User: Which surface does this antibody Fv cover on its target, the coenzyme Q-binding protein COQ10 START domain-containing protein from Cyanophyceae?

Target: MSEWLEHTVQVEVEQPIDRVWQLWADVEQLPNWMNWITSVQVLENQPELSRWTLSTAGLQFSWKSKITKQIPNQIIQWESIDGLPNRGAIRFYDRATSTIVKMTISYAVPELLARVMNTPFVGRFVESTIQADLDRFRDYAMR

Starting Fv: VH: EVTLKESGPALVKPTQTLTLTCTFSGFSLSKGAVAIGWIRQPPGKALEWLANIPPDDDKHYNPSLKNRLTISKDTSKNQVVLTMTNMDPVDTATYYCARLRIFDIDVWGQGTMVTVSS VL: DIQMTQSPSSLSASVGDRVTITCLASEDIIILLAWYQQKPGKAPKLLIYAASKLQSGVPSRFSGSGSGTDYTLTISSLQPEDFATYYCQQFYDTTVTFGGGTKVEIK

Structure prediction before any mutation:
């Protein structure tokens, strides 16, 4: 039996929303700040589809994602169609001279692994790592 | 090739503050999925965890020592610093820094012996 | 805090013996337990993580088992280089705790 886990993280970036949107909308560039993601390849002639590769702790995972919603300066939403079941959204909020990026990621894992990932130590460690990726985006965007 | 090395004084007088530096190489704390921790071991005794610091700075301390401990990082120098106040002879131990992964501590420094005496 | 009770505190065994060390957690830690080997004058070395997963480079004579509160490290055929102290450690709680250690002496 599988269970879905969800994480929501956010960061405030001192950049205009158009600039922040452009960075996230080019999904093949995400590995520049998302350290878990080894590569993202948009499929030829199918711009709503991409193949994602994640590498961690010597393990490699791959899946195909479909963009299900993409509204400039508002939201990018996706879901997997093979491989690791996952879905998520990146939301953008305009604060005039800054932008809030809020990312929600959900994924399905076997029940035992879900129990492990919800424990105090492991759960905080996973969330800390996801938040660190967003903090890295803030630094990347300021360049 | 992941390495960690502890540095700091070998001798500290009672009541003084100990400052230890962990200098690491072969990995980046900013890449996520790892934290740096400090563990000590009095001569002939068991290991005792002191503190850890993950990439997003969500620090955790041993509850019995938290009023005496401060952990911080300097990512530009690949360093993590532990400060422990009001040292006492019972704090005499080998102090290790180590890399924490999600399920384990996979790499340890060689340790530095700190003696607290008059 | 989660207490880790390790037993025995010491043991003597001969080369080739099967050695068993136990670790008892004060509450369910859902396989979030690691085992370390420490030789005199050296830093600890990771042997087993997630209760039963063998770390890369560790000889296959080492194995871990258990769930819930009861965990075991087994050395199937003790070798001279296995003279060391062994520690268990839980990763369930954000307050990390170690067992008291088991000193293995070769007869």

Expert: It covers a mostly helical stretch from target Arg115 to Arg136, plus a loop around Asn35. Numbering is sequential along each chain, with no antibody scheme. All structures and binding effects here are computed rather than measured.

User: If the binder carried heavy-chain Asp56→Thr and Arg101→Glu, would its binding get stronger?

Expert: No, it is predicted to weaken greatly. In the starting design, heavy-chain Asp56 hydrogen-bonds to target Ser128 and rests against Gln131, while heavy-chain Arg101 only grazes target Phe121 and Phe125. The mutant cannot be placed reliably on the target, and the effects of removing one charge and reversing another cannot be separated.

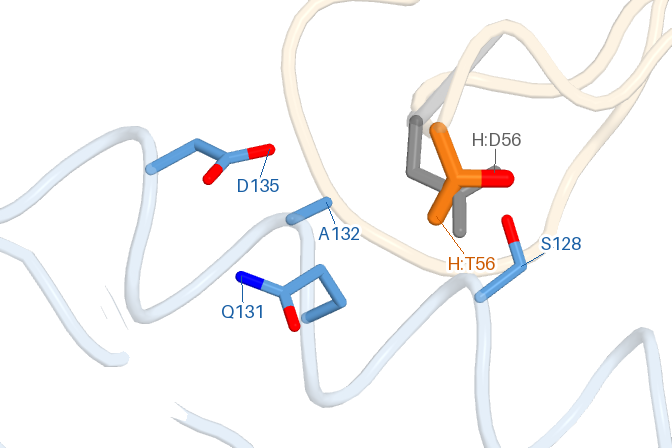
Heavy-chain Asp56→Thr is overlaid on the earlier pose near target Ser128 and Gln131, with the old side chain gray, the new one orange and target residues blue. The close-ups each come from a single predicted structure, whose polar contacts are dashed; the discussion ignores those that don't recur across predictions.

User: Do heavy-chain Ser30→Gly and Ala33→His make this a better binder?

Expert: Yes, in the prediction they do, and both enter the running best. Heavy-chain position 30 keeps its backbone hydrogen bond to target Arg136, which needs no side chain. Where the alanine meets only target Thr129, the histidine also reaches target Trp36 and hydrogen-bonds to target Thr56. The larger polar ring may fill spare room, though neither mutation is tested alone.

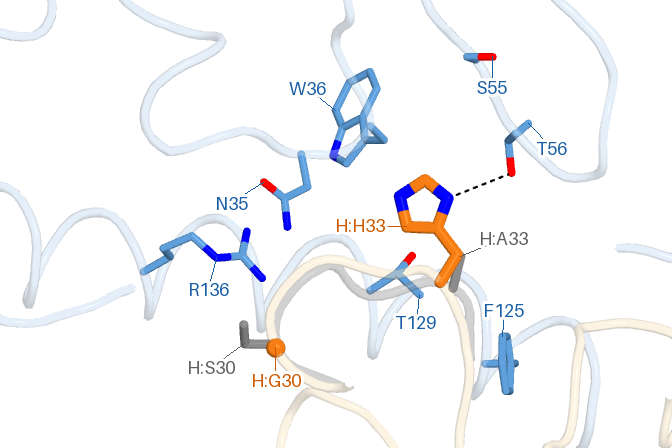
Heavy-chain Ser30→Gly and Ala33→His appear with target Trp36, Thr56, Thr129 and Arg136.

User: Where does the heavy-chain Ile102→Pro mutant stand relative to the running best?

Expert: Behind it in predicted binding. The isoleucine, in CDR-H3, lies against target Val122 and Phe125, whereas proline keeps only Phe125. Hydrogen bonds to target Asn35 and Thr56 and a salt bridge to target Arg124 also disappear, suggesting that proline's constrained backbone disturbs the wider fit.

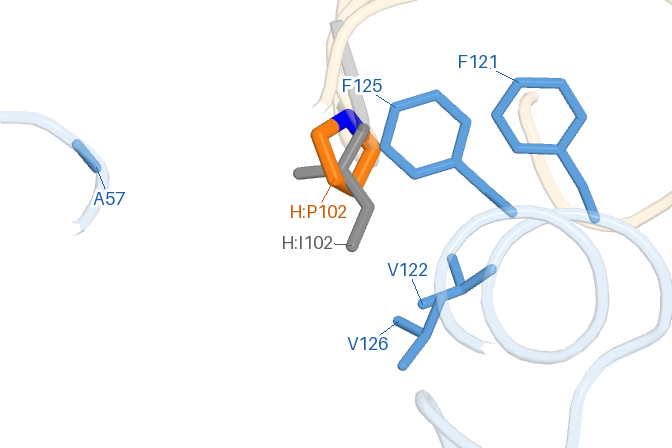
Heavy-chain Ile102→Pro is shown beside target Val122 and Phe125.

User: Would you expect heavy-chain Asp56→Gln to destabilise the complex?

Expert: Yes, the complex is predicted to be less stable. In the running best, this CDR-H2 aspartate forms a salt bridge with target Arg124 and hydrogen-bonds to Ser128. Glutamine still touches target Ser128 and Gln131 but loses those polar bonds, and a new contact between heavy-chain His60 and target Arg124 does not compensate. A short, negative side chain seems to suit this spot.

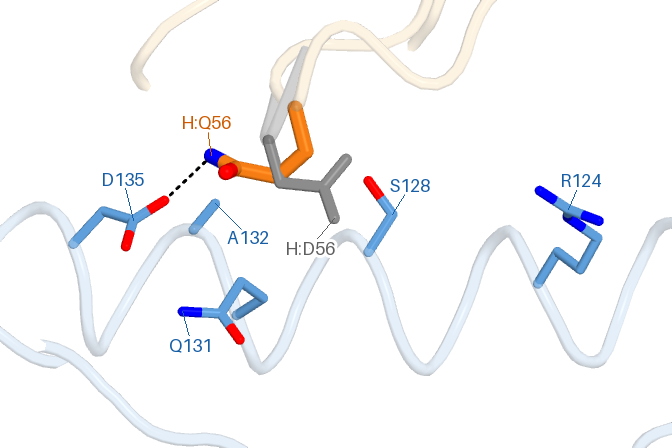
Heavy-chain Asp56→Gln is drawn with target Arg124, Ser128 and Gln131.

User: Predict the consequence of heavy-chain Arg101→Val with light-chain Ile30→His for target engagement.

Expert: Much weaker engagement is expected. Beforehand, the arginine hardly meets the target, and the CDR-L1 isoleucine leans on target Arg115. No trustworthy arrangement emerges for the mutant, so contacts cannot show which mutation does the harm.

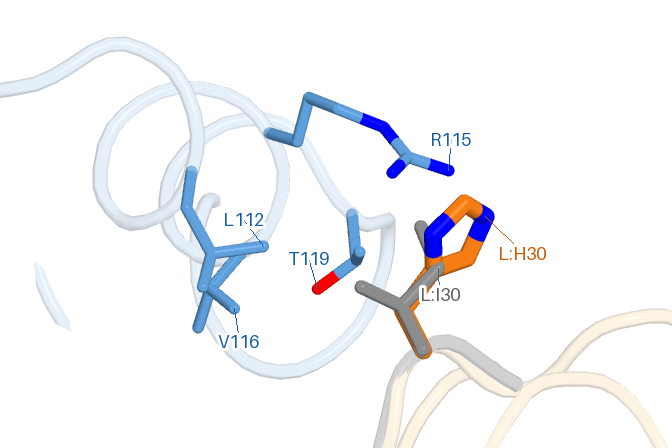
Light-chain Ile30→His is overlaid on the earlier pose near target Arg115 and Val116.

User: If the binder carried heavy-chain Arg101→Asp alone, would it bind more strongly?

Expert: No, its modelled binding weakens sharply, leaving no dependable pose. The arginine's faint contacts with target Phe121 and Phe125 do not explain this. Since the mutants containing glutamate or valine here also fare badly, arginine may support the shape of CDR-H3, though only this mutant isolates the position.

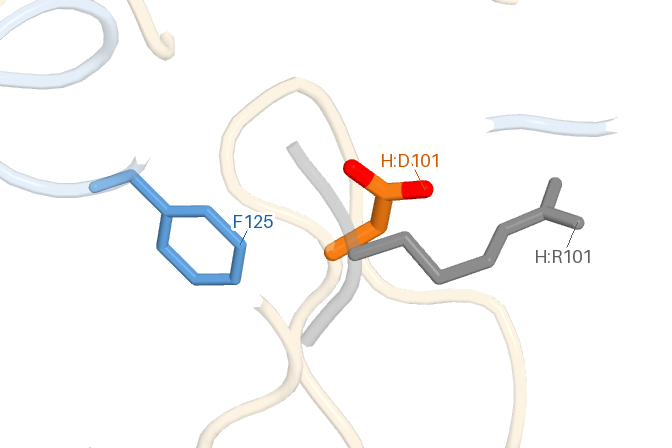
Heavy-chain Arg101→Asp is overlaid on the earlier pose beside target Phe125.

User: Do heavy-chain Ile102→Trp and light-chain Asp93→Phe make a better binder?

Expert: No, a far worse one by prediction. The isoleucine fits against target Val122 and Phe125, while the CDR-L3 aspartate just brushes target Pro120 and Phe121. The mutant's placement is uncertain. Two larger aromatic side chains might crowd the interface, but either could be responsible.

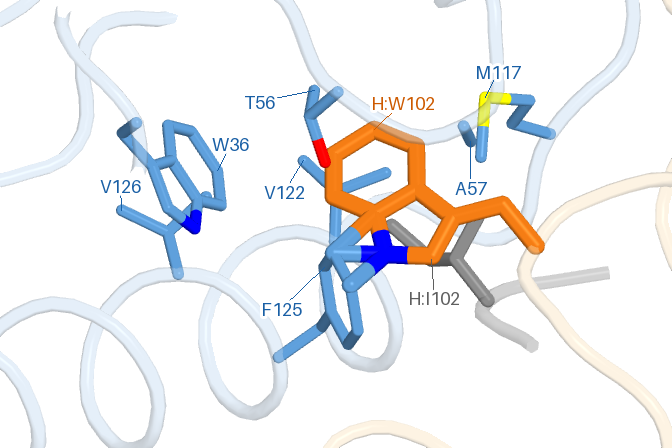
Heavy-chain Ile102→Trp appears among target Trp36, Val122, Phe125 and Val126.

User: Where does heavy-chain Pro54→His with light-chain Asp93→Val stand against the running best?

Expert: Far behind it in computed binding. The proline only skims target Ser128, as the aspartate does target Pro120 and Phe121. With no reliable structure for the mutant, these slight contacts leave the loss unexplained. Both mutants lacking light-chain Asp93 do poorly, but each carries a second mutation.

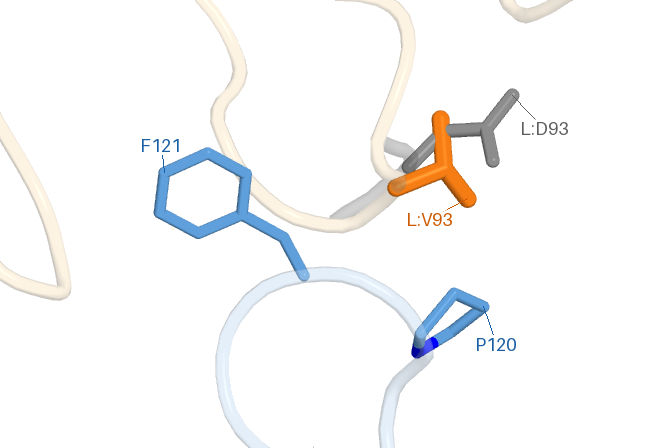
Light-chain Asp93→Val is overlaid on the earlier pose near target Pro120 and Phe121.

User: Would you expect light-chain Val96→Leu to destabilise the complex?

Expert: No, the complex is predicted to be stabilised, and the mutation joins the running best. This CDR-L3 valine scarcely reaches target Phe121, whereas leucine, one carbon larger, settles against the ring. Light-chain Thr94 also gains contact with that ring as heavy-chain Leu100 loses it. At target Arg124, heavy-chain His60 comes into contact, while heavy-chain Asp56 loses its salt bridge and Asp58 its packing. Better nonpolar cover of the phenylalanine plausibly outweighs these losses.

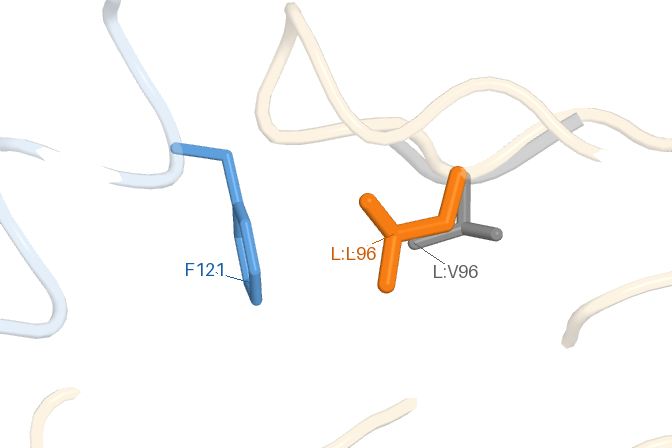
Light-chain Val96→Leu is shown beside target Phe121.

User: Predict what heavy-chain His60→Val does to target engagement.

Expert: Little change is expected, so the running best stands. Histidine lies against target Arg124, which the shorter valine hardly reaches. Elsewhere, heavy-chain His33 gains a hydrogen bond to target Trp36, while losses include a salt bridge from light-chain Asp28 to target Arg115. The contact made by heavy-chain His60 appears dispensable.

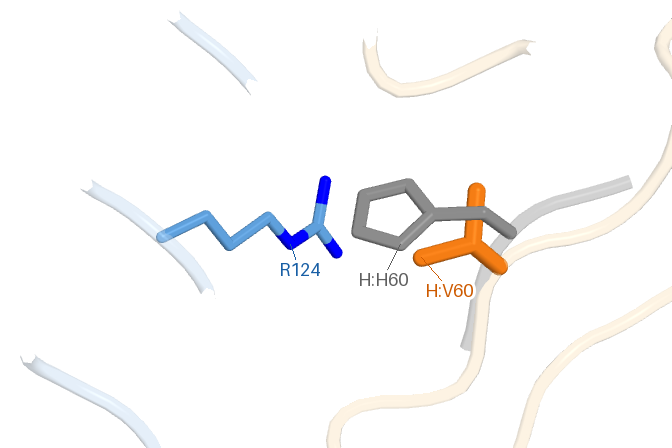
Heavy-chain His60→Val is drawn with target Arg124.

User: If the binder carried heavy-chain Pro54→Leu, would its binding get stronger?

Expert: Yes, it is predicted to get much stronger, and the mutation is carried forward. Proline here in CDR-H2 touches only target Ser128, while leucine spans target Arg124, Phe125 and Ser128. Its longer nonpolar side chain probably fills a gap along the helix. Heavy-chain His33 also trades its hydrogen bond to target Thr56 for bonds to target Asp133 and the Thr129 backbone. Heavy-chain Pro55 gains contact with target Ser128, and heavy-chain His60 leaves target Arg124.

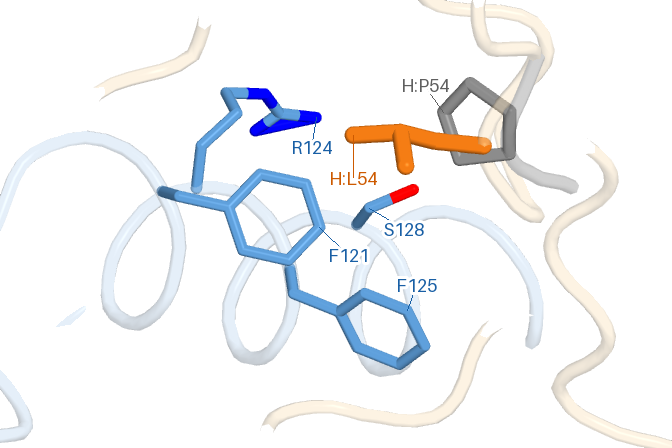
Heavy-chain Pro54→Leu appears with target Arg124, Phe125 and Ser128.

User: Does heavy-chain Asn52→Val make this a better binder?

Expert: No, it is predicted to be about the same, so asparagine stays. This CDR-H2 residue only grazes target Phe121, and valine makes no lasting target contact. The hydrogen bond from heavy-chain His33 to the target Thr129 backbone and the contact of light-chain Thr94 with target Pro120 both go, at no evident cost.

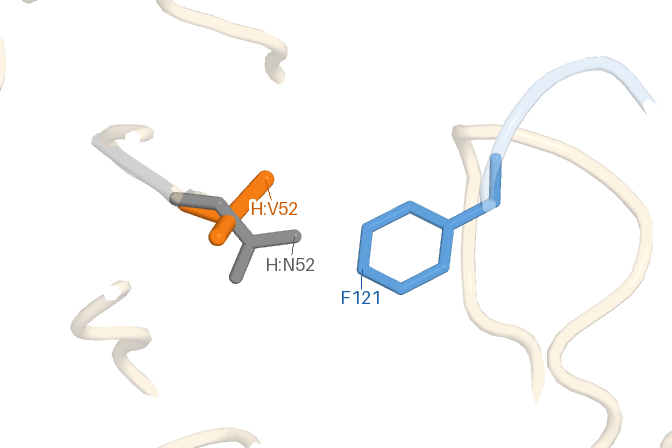
Heavy-chain Asn52→Val is shown near target Phe121.

User: Where does the mutant with heavy-chain Ala35→Lys and Leu54→Val stand relative to the running best?

Expert: Far behind in predicted binding, with no credible pose. Both original residues touch target Phe125, and the leucine also covers target Arg124 and Ser128. Lysine may force bulk and charge against the aromatic ring, and valine may fall short of the helix, but their shares of the loss are unknown.

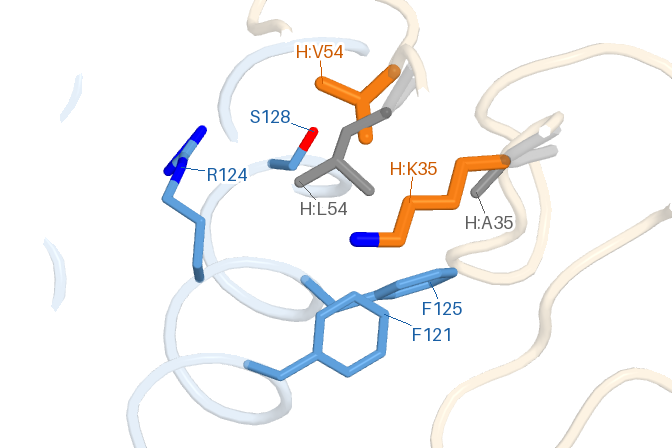
Heavy-chain Ala35→Lys and Leu54→Val are overlaid on the earlier pose by target Arg124, Phe125 and Ser128.

User: Would you expect heavy-chain Asn52→Leu to destabilise the complex?

Expert: No, modelled stability stays about the same, and the mutation is not kept. Leucine rests on target Phe121, which asparagine merely brushes. However, heavy-chain Phe103 loses target Val122 and light-chain Thr94 loses target Pro120, so the gain and losses may cancel.

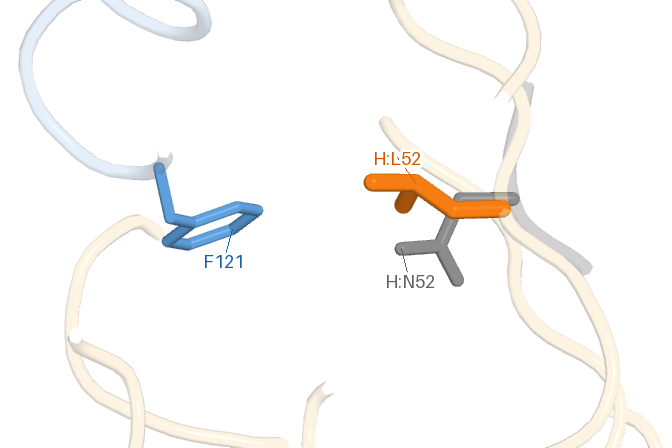
Heavy-chain Asn52→Leu is drawn beside target Phe121.

User: Predict the consequence of light-chain Phe91→Leu for target engagement.

Expert: Essentially no change is expected, so phenylalanine remains. Either side chain at this CDR-L3 position lies against target Phe121, although the mutant loses the contact between heavy-chain Phe103 and target Val122. Nonpolar bulk seems sufficient here, without an aromatic ring.

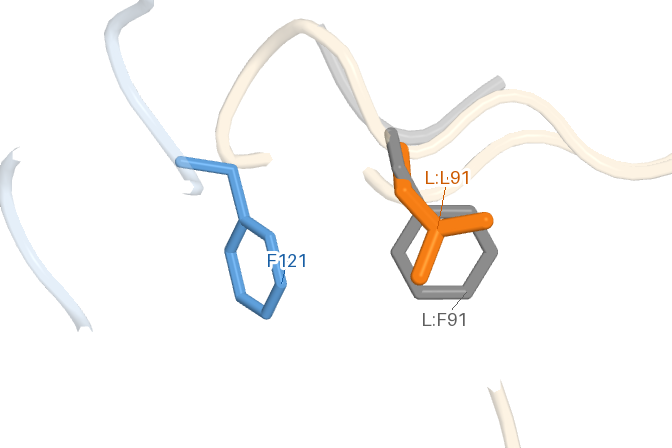
Light-chain Phe91→Leu appears next to target Phe121.

User: If the binder carried heavy-chain Asn52→Lys, would it bind more strongly?

Expert: No, predicted binding stays about level, and the running best is unchanged. Lysine meets target Phe121 more fully than asparagine does, presumably through its hydrocarbon stem. Meanwhile, heavy-chain Pro55, Leu100 and Phe103 lose contact with target Thr129, Phe121 and Val122, respectively. With valine, leucine and lysine all neutral, the position looks tolerant.

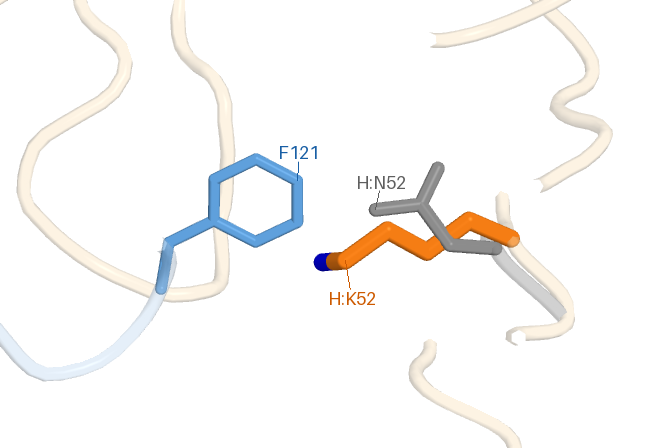
Heavy-chain Asn52→Lys is shown with target Phe121.

User: Which design is best overall, and what does this target want from a binder?

Expert: The best carries heavy-chain Ser30→Gly, Ala33→His and Pro54→Leu with light-chain Val96→Leu. It is predicted to bind far better than the start, with a confidently modelled interface.

Its sequence is: VH: EVTLKESGPALVKPTQTLTLTCTFSGFSLGKGHVAIGWIRQPPGKALEWLANILPDDDKHYNPSLKNRLTISKDTSKNQVVLTMTNMDPVDTATYYCARLRIFDIDVWGQGTMVTVSS VL: DIQMTQSPSSLSASVGDRVTITCLASEDIIILLAWYQQKPGKAPKLLIYAASKLQSGVPSRFSGSGSGTDYTLTISSLQPEDFATYYCQQFYDTTLTFGGGTKVEIK

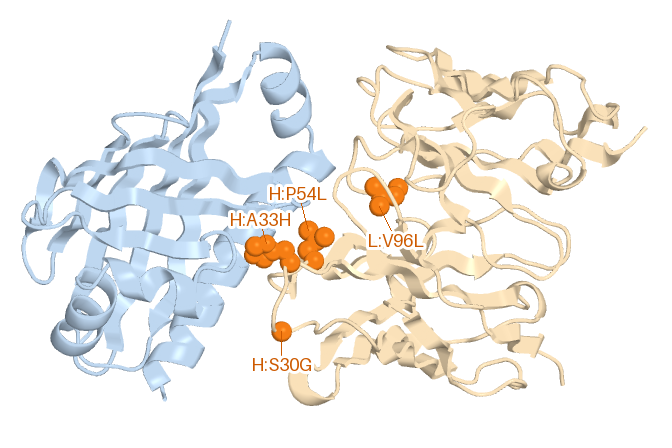
The whole final complex shows the target in pale blue and the binder in pale orange, with side chains that differ from the start as orange spheres.

The predictions favor close nonpolar cover of target Phe121, Val122 and Phe125. Light-chain Leu96 and Phe91, where leucine also serves, meet the first ring alongside heavy-chain Leu100. Heavy-chain Leu54, Ile102 and the small Ala35 meet the second. Light-chain Leu32 and heavy-chain Phe103 cover target Val116 and Val122, and light-chain Tyr92 adds a backbone hydrogen bond to target Phe121. Both gains traceable to a single mutation come from extending a short side chain to leucine beside these rings.

Around that core, the predictions favor matched polar groups: heavy-chain Asp56 and Asp58 facing target Arg124, and heavy-chain His33, tested together with Gly30, among target Trp36, Thr129 and Asp133. Heavy-chain positions 52 and 60 accept the replacements tried without benefit.

They disfavor proline at heavy-chain 102, glutamine at heavy-chain 56 and aspartate in place of heavy-chain Arg101, even though that arginine hardly contacts the target. Less certainly, because the evidence comes from paired mutations, they also argue against lysine at heavy-chain 35, tryptophan at heavy-chain 102 and replacing light-chain Asp93.